# Design review: a nanobody against a DUF1905 protein

The target is a DUF1905 domain-containing protein from Sphingomonadales.

Target sequence: METIRHTAPLWRWSGSSGGNWFFITIDGEAGEMLSATRLMRRLETGTVRGFGSMRVFARIGESRWSTSVFPQKEGGWLLPVKASIRCAEEIGEGDRVELALEF

Starting nanobody, numbered sequentially rather than by an antibody scheme: EVQLVESGGGLVQPGRSLTLSCAASGFTNRILASGWYRQAPGKQRELVALIILSGTTYADSVKGRFTISRDNAKNSIYLQMNSLRPEDTALYYCAKVVYVETGNGDDFEDYWGQGTQVTVSS

Predicted complex (target, then binder):
């Protein structure tokens, strides 16, 4: 089990299908730890999750929930942050958010 | 009913091109990612190309030869495969990941098509 801490802006993405997504990008040292862990697990187990995702346990403020992070082209990872977490923690687009991930 | 239907596979000579299509219907959940996987006999299924949000990612073995694209008006994704090699022979699957919110957390579900066979033989 690995644990990382990261601080980055919450950002919004709107698709042509009309929905909003909210993400935090996990890059830098934290992103590299996720990538290294995925590689180690692939070498040890031979298993590949859909689109290279990894399951994580996330923490923001007092909120804790399980979710997945998804790799990006540039070596970073996308953490989706659902509406109930954003409401509970009173965070919105542009806010810098301190988080922890366990994986 | 959710459906992913691939088409465009076939038998071709090395160096030729094919375009794969995947038509999607019946999705009610938000789609995070769409892409193509392939599986050759005796091998694990591998990612070929991925669209997530507006970004694209390719397997190293196909970079510069394959291009993924999306037509939202037709609910379709495509894979343009150029300069085909015998090593590209595989069953090609369309895939999507959708968001499913549960009372206890998030889940992301994978949906797969039936696959379309691409055979590159000299």
């Amino acid at each position: 089990m690995e644990t990382i801490r990261h601080t980055a802006p919450l950002w919004r993405w709107s698709g042509s299908s009309g929905g909003n997504w909210f993400f935090i990008t996990i890059d830098g040292e934290a992103g590299e730890m996720l990538s290294a862990t995925r590689l180690m697990r692939r070498l040890e187990t031979g298993t590949v999750r859909g689109f290279g995702s990894m399951r994580v346990f996330a923490r923001i403020g007092e909120s804790r929930w399980s979710t997945s992070v998804f790799p990006q082209k540039e070596g970073g990872w996308l953490l989706p942050v659902k509406a109930s977490i954003r409401c509970a923690e009173e965070i919105g687009e542009g806010d810098r958010v301190e988080l922890a991930l366990e994986f | 009913e959710v459906q992913l239907v691939e088409s465009g596979g076939g038998l071709v000579q090395p160096g030729r091109s094919l375009t794969l299509s995947c038509a999607a219907s019946g999705f009610t959940n938000r789609i995070l990612a769409s892409g193509w996987y392939r599986q050759a006999p005796g091998k694990q299924r591998e990612l070929v190309a991925l669209i997530i949000l507006s970004g694209t990612t390719y397997a190293d073995s196909v970079k510069g030869r394959f291009t993924i694209s999306r037509d939202n008006a037709k609910n379709s994704i495509y894979l343009q495969m150029n300069s085909l090699r015998p090593e590209d022979t595989a069953l090609y699957y369309c895939a999507k990941v959708v968001y499913v919110e549960t009372g206890n957390g998030d889940d992301f579900e994978d949906y797969w098509g039936q696959g379309t066979q691409v055979t590159v033989s000299s």

All structures and binding outcomes here come from computation, not measurement.

## CDR3 and CDR2 at the target's strands and loops

Trial 1 makes Asp106Tyr in CDR3, and this form of the binder is predicted to grip the target far less tightly than the starting design. Asp106 forms a salt bridge with target Lys82 and a hydrogen bond with target Thr67. Tyrosine removes the charge and adds bulk, either of which could be costly, but the mutant yields no reliable pose to inspect. The starting design remains the reference, the design on which the next mutation is made and judged.

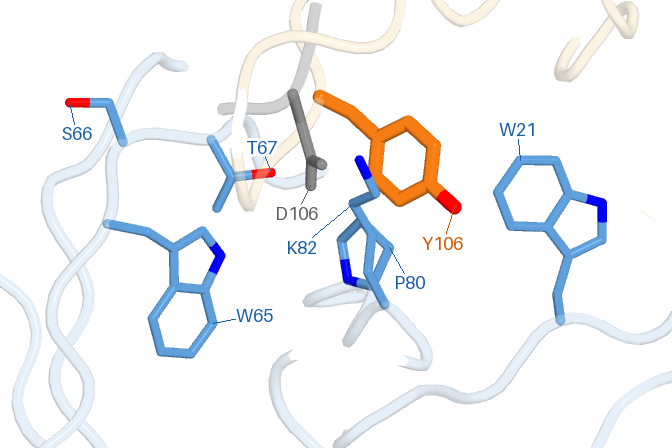
Asp106Tyr near target Thr67 and Lys82, with the old side chain gray, the new one orange and target residues blue. Dashes in these pictures mark polar contacts in a single prediction; some don't hold up in repeat predictions, and the text doesn't count them.

In trial 2, Leu53Pro in CDR2 is expected to raise affinity. Both side chains sit against a hydrophobic patch of target Trp11, Trp13, Phe23 and Leu78, so the benefit may come from proline shaping the loop. Binder Ile52 and Ser54 now reach target Gln72, and binder Thr57 reaches Lys73, while binder Ala33, Tyr37 and Leu47 lose contacts with target Phe51. Pro53 is carried forward.

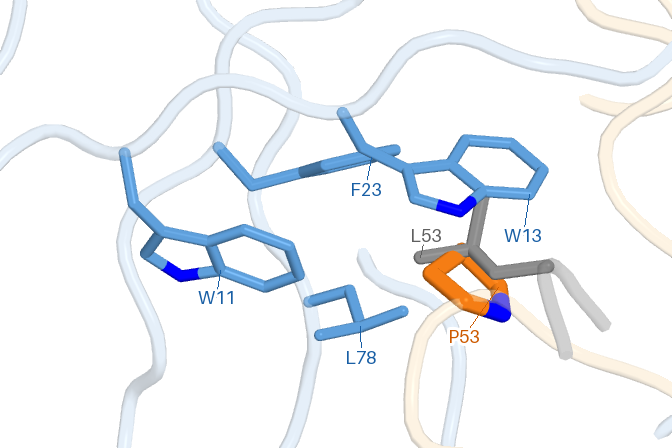
Leu53Pro among target Trp11, Trp13, Phe23 and Leu78.

With Ser54Thr in place in trial 3, the binder is predicted to outbind the reference. This CDR2 residue keeps its hydrogen bond to target Gln72 and now also rests against that residue and Trp11. The added methyl group probably supplies close contact without sacrificing the hydroxyl. Thr54 joins the reference.

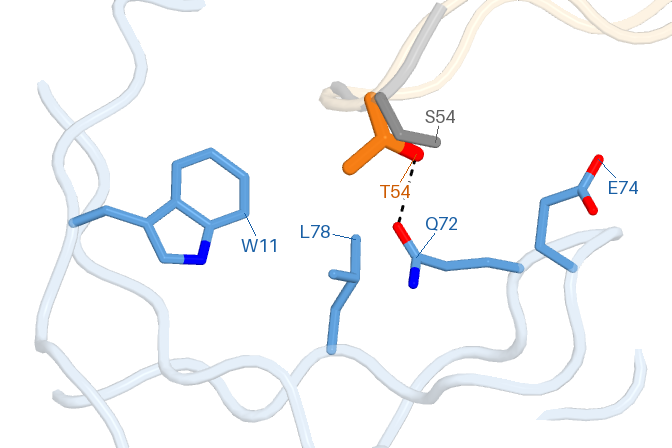
Ser54Thr beside target Trp11, Gln72, Glu74 and Leu78.

Trial 4 combines Ile52Ser/Thr57Asp/Asp107Tyr/Asp110Glu, and predicted binding improves. In CDR2, Ser52 gives up isoleucine's contacts with target Phe70 and Gln72 and only grazes Trp13, while binder Asp57 stays against target Lys73. In CDR3, Tyr107 leans on target Arg55, replacing aspartate's salt bridges to Arg49 and Arg55 and its hydrogen bond to Ser68. The longer Glu110 retains contact with target Phe51, adds a hydrogen bond to its backbone and reaches Gly50.

Elsewhere, binder Asn72 gains a hydrogen bond to the backbone of target Ser16, and binder Thr54 loses its Trp11 contact and Gln72 hydrogen bond. This trial alone cannot credit any single mutation, and all four are carried forward.

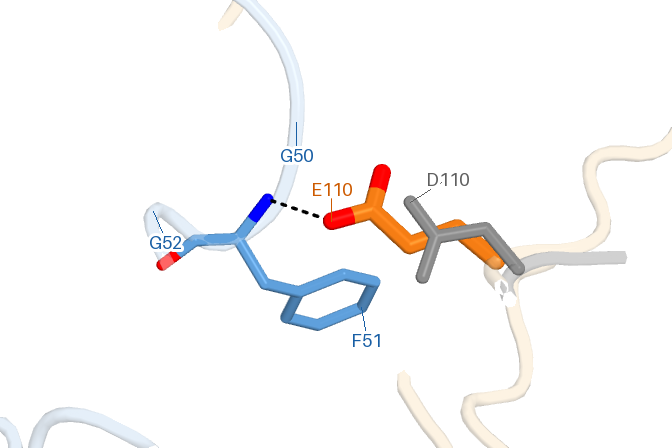
Asp110Glu beside target Gly50, Phe51 and Gly52.

## The interface rim and the target's Phe51 loop

The computed affinity conferred by Ile31Val in trial 5 roughly equals that of the reference. Ile31, in CDR1, only brushes target Trp13, Ser16 and Trp21, and the shorter valine still skims the tryptophans. Little contact seems to be at stake, and Ile31 stays.

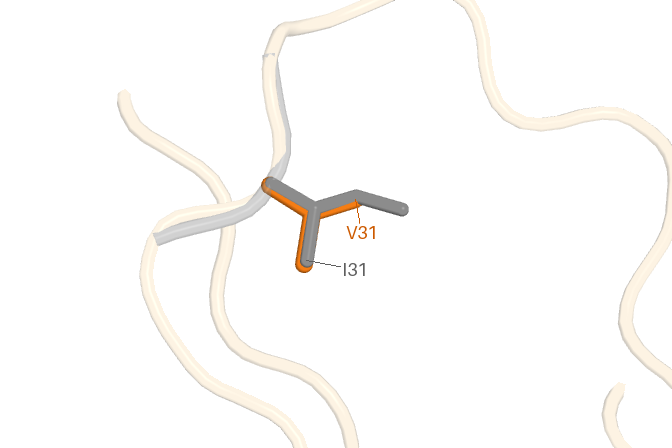
Ile31Val, with no target residue near enough to be drawn.

The Tyr58Phe form, in trial 6, is predicted to grip the target about as tightly as the reference. Either ring at this CDR2 position makes only glancing contact with target Lys73, suggesting that the hydroxyl contributes little. A new contact between binder Gln44 and target Val48 brings no evident gain, and Tyr58 is kept.

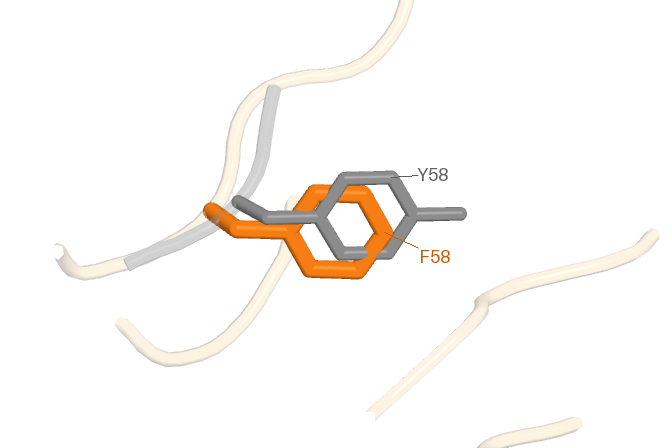
Tyr58Phe, with no target residue close enough to appear.

In trial 7, Glu101Trp in CDR3 is expected to lower affinity. Glu101 lies against target Lys82, whereas tryptophan finds no stable partner. Binder Tyr99 also loses its hydrogen bond to target Thr67, although the backbone of binder Tyr58 gains one to Lys73. A flexible acid probably suits the positively charged Lys82 better than a bulky ring does, and Glu101 remains.

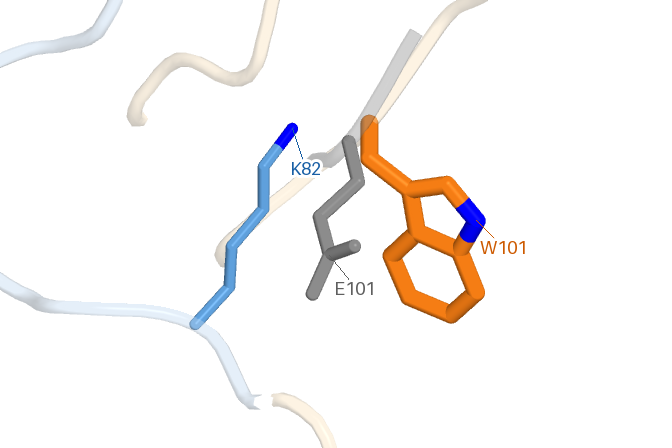
Glu101Trp near target Lys82.

With Glu110Asp in place in trial 8, the binder is predicted to underperform the reference. Aspartate still touches target Phe51 but loses the hydrogen bond to its backbone and the contact with Gly50. Since the charge is unchanged, reach is the likely difference. This reversal isolates one mutation from trial 4 and supports keeping Glu110.

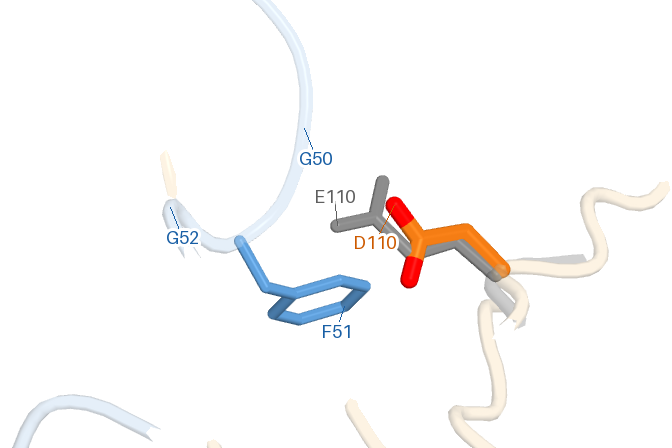
Glu110Asp beside target Gly50, Phe51 and Gly52.

Trial 9 makes Ile31Met, and predicted binding suffers. Like isoleucine, methionine only skims target Trp13, Ser16 and Trp21, so local contacts do not explain the result. Farther away, the binder loses the hydrogen bond from Tyr99 to target Thr67, along with the packing of Glu101 against Lys82 and Asp106 against Thr67. New hydrogen bonds to target Gly50, Thr67 and Lys73 apparently do not compensate, and Ile31 stays.

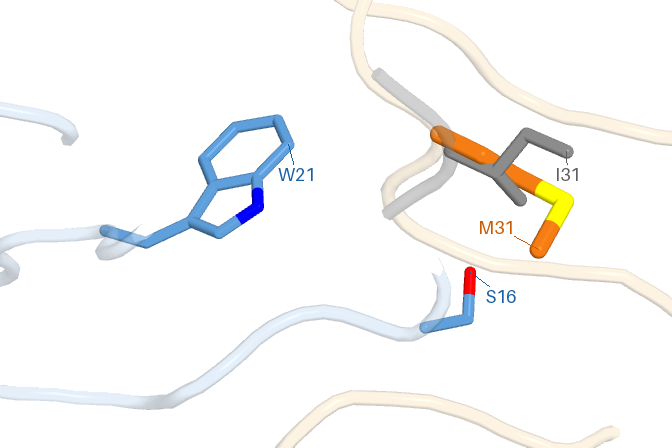
Ile31Met near target Ser16 and Trp21.

The modelled affinity conferred by Asp57Tyr in trial 10 is about that of the reference. Both side chains lie against target Lys73, so a negative charge seems unnecessary here. Binder Leu47 gains contact with that lysine and binder Thr54 with target Trp11, without a net benefit. Asp57 is retained.

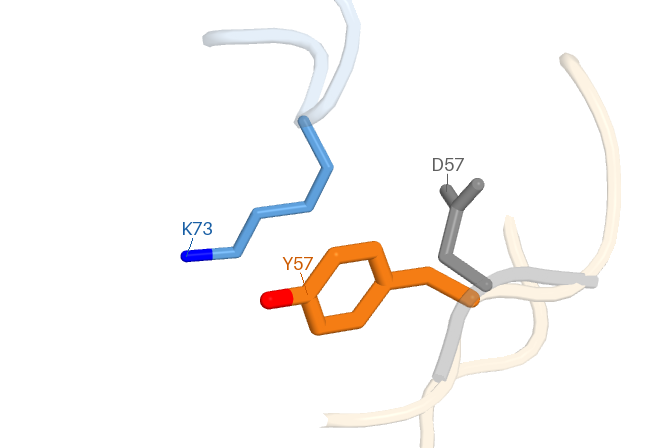
Asp57Tyr beside target Lys73.

## The target's aromatic face and its surroundings

The Pro53Ile form, in trial 11, is predicted to grip the target far less tightly. Isoleucine keeps proline's contacts with target Trp13, Phe23 and Leu78 and adds Trp11. Binder Asp57 gains a salt bridge to target Lys73, and binder Asp106 gains hydrogen bonding to Thr67. However, the binder's framework residues Arg70 and Asn72 lose interactions with target Ser16, and its Tyr99 loses the hydrogen bond to Thr67. A branched side chain may seat the loop differently from proline's ring. Pro53 stays.

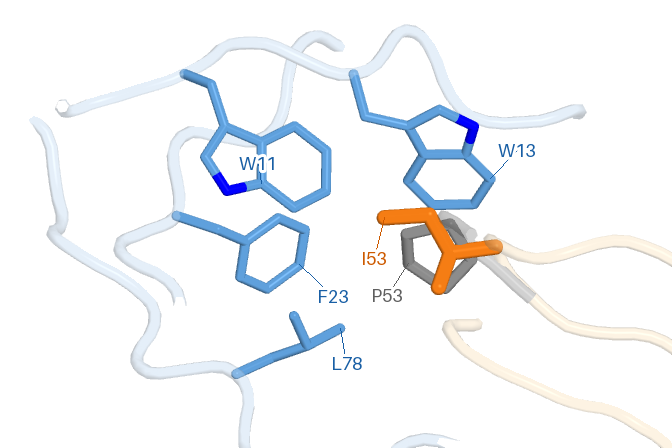
Pro53Ile among target Trp11, Trp13, Phe23 and Leu78.

In trial 12, Arg30Tyr in CDR1 is expected to lower affinity. Arginine lies along target Trp21 and donates a hydrogen bond to the backbone of Asn20. Tyrosine preserves the tryptophan contact but not the bond, which probably accounts for the decline. The reference keeps Arg30.

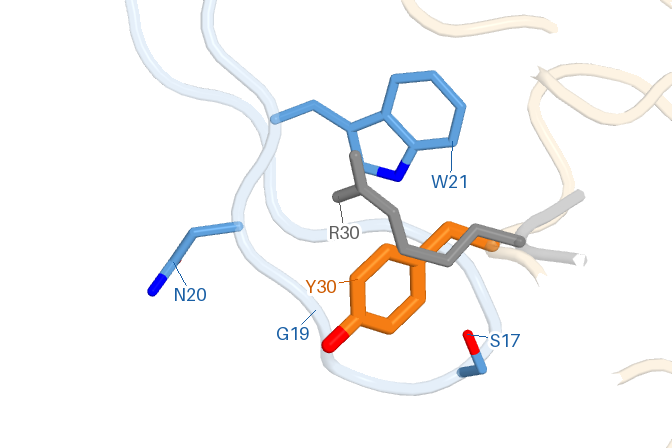
Arg30Tyr near target Ser17, Gly19, Asn20 and Trp21.

With Arg30Ala/Leu32Ile/Ser52Glu/Tyr58Leu in place in trial 13, the binder is predicted to fall far short of the reference. In CDR1, Ala30 still touches target Trp21 but lacks the Asn20 bond. Ile32 loses leucine's contacts with target Trp21, Phe23 and Phe70 and merely grazes Trp13. In CDR2, Glu52 meets target Gln72 and hydrogen-bonds to the Lys73 backbone, while binder Leu58 makes no lasting contact.

Binder Leu47 and Thr54 also gain contacts. The CDR1 losses plausibly outweigh these gains, but the individual effects cannot be separated, and none of the mutations is kept.

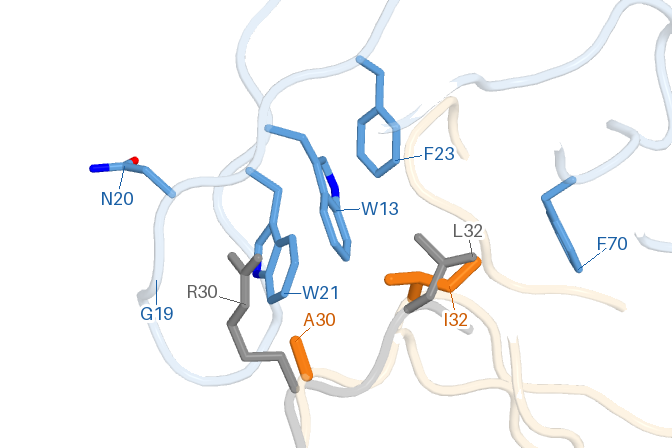
Leu32Ile and Arg30Ala near target Asn20, Trp21, Phe23 and Phe70.

Trial 14 makes Arg30Ile alone, and predicted binding suffers badly. Like tyrosine, isoleucine touches target Trp21 without bonding to Asn20. The contacts do not explain why it fares worse, though a short branched chain may cover the tryptophan less well than a flat ring. Arg30 again stays.

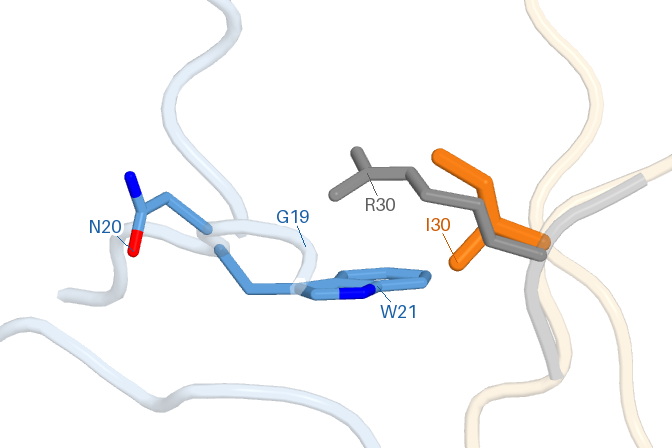
Arg30Ile beside target Gly19, Asn20 and Trp21.

The predicted affinity conferred by Pro53Ala in trial 15 trails that of the reference by a wide margin. Alanine reaches target Trp13 but no longer Phe23 or Leu78, and binder Tyr99 loses its bond to target Thr67. Because the larger leucine and isoleucine also fare worse than proline, size alone is an unlikely explanation. Pro53 probably supplies both fit and backbone restraint, and it is retained.

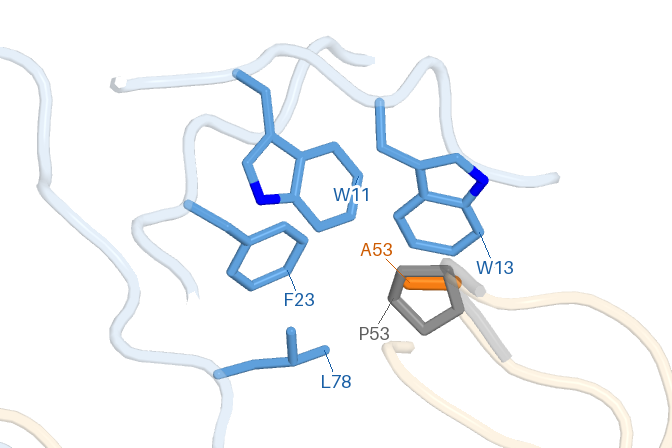
Pro53Ala among target Trp11, Trp13, Phe23 and Leu78.

The Tyr107Ile form, in trial 16, is predicted to hold the target about as tightly as the reference. Either CDR3 side chain rests against target Arg55, so an aromatic ring appears dispensable. Binder Glu101 and Asp106 lose their packing against target Lys82, but the former gains a salt bridge to it and the latter's backbone bonds to target Ser68. Tyr107 remains.

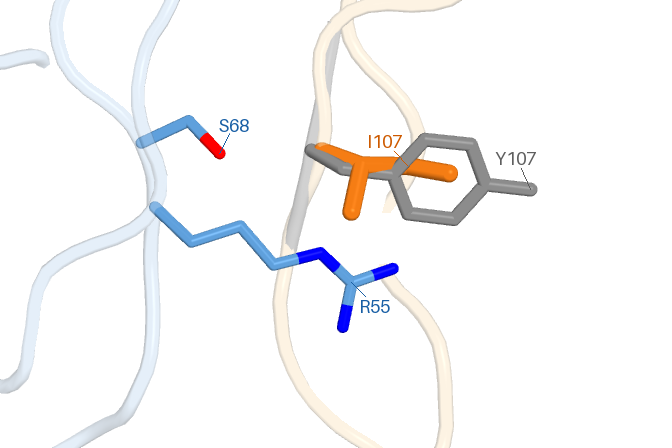
Tyr107Ile beside target Arg55 and Ser68.

In trial 17, Ser52Phe in CDR2 is expected to lower affinity sharply. Where serine only grazes target Trp13, phenylalanine presses against Phe70 and Leu78. The backbone of binder Pro53 gains a hydrogen bond to target Trp13, and binder Thr54 shifts from target Gln72 to Trp11. Despite the added contact, the large ring may push the loop out of its preferred position. Ser52 is kept.

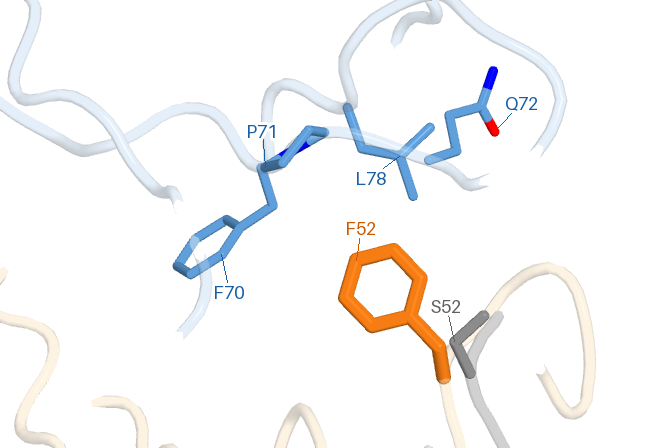
Ser52Phe near target Phe70, Pro71, Gln72 and Leu78.

## The whole interface

The best design is the reference established in trial 4. It carries Ile52Ser/Leu53Pro/Ser54Thr/Thr57Asp/Asp107Tyr/Asp110Glu and is predicted to bind far better than the starting nanobody, with a confidently modelled interface.

Final sequence: EVQLVESGGGLVQPGRSLTLSCAASGFTNRILASGWYRQAPGKQRELVALISPTGTDYADSVKGRFTISRDNAKNSIYLQMNSLRPEDTALYYCAKVVYVETGNGDYFEEYWGQGTQVTVSS

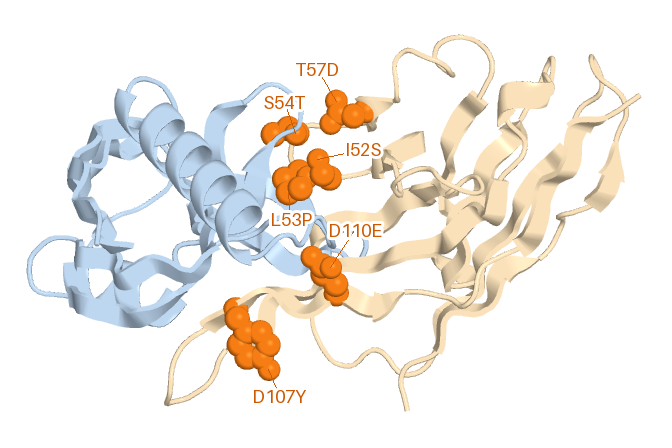
The final complex, with the target pale blue, the binder pale orange and side chains that differ from the start as orange spheres.

The predictions favor a binder that covers the target's aromatic residues and makes polar contacts around them. Binder Leu32 meets target Trp21, Phe23 and Phe70, while binder Tyr99 and Phe108 extend the coverage to target Pro80. Binder Tyr37, Leu50, Ala95, Val97 and Trp112 surround target Phe51. These roles rest on the modelled structure, since none of these binder positions is mutated alone.

The clearest predicted preferences on the binder are proline at 53 against the hydrophobic patch, threonine over serine at 54, and arginine at 30 to engage both target Trp21 and the Asn20 backbone. Glutamate is favored over aspartate at 110, where it reaches the target's Phe51 backbone. Acids are favored over large aromatics at 101 and 106, beside target Lys82. Binder positions 57, 58 and 107 tolerate the single replacements tried, and 31 accepts valine but fares worse with methionine.

The predictions argue against replacing binder Arg30 or Pro53, shortening Glu110, or putting a bulky ring at 52, 101 or 106. At binder positions 52 and 53 especially, they favor the compact serine and proline pair, even where larger side chains touch more of the target.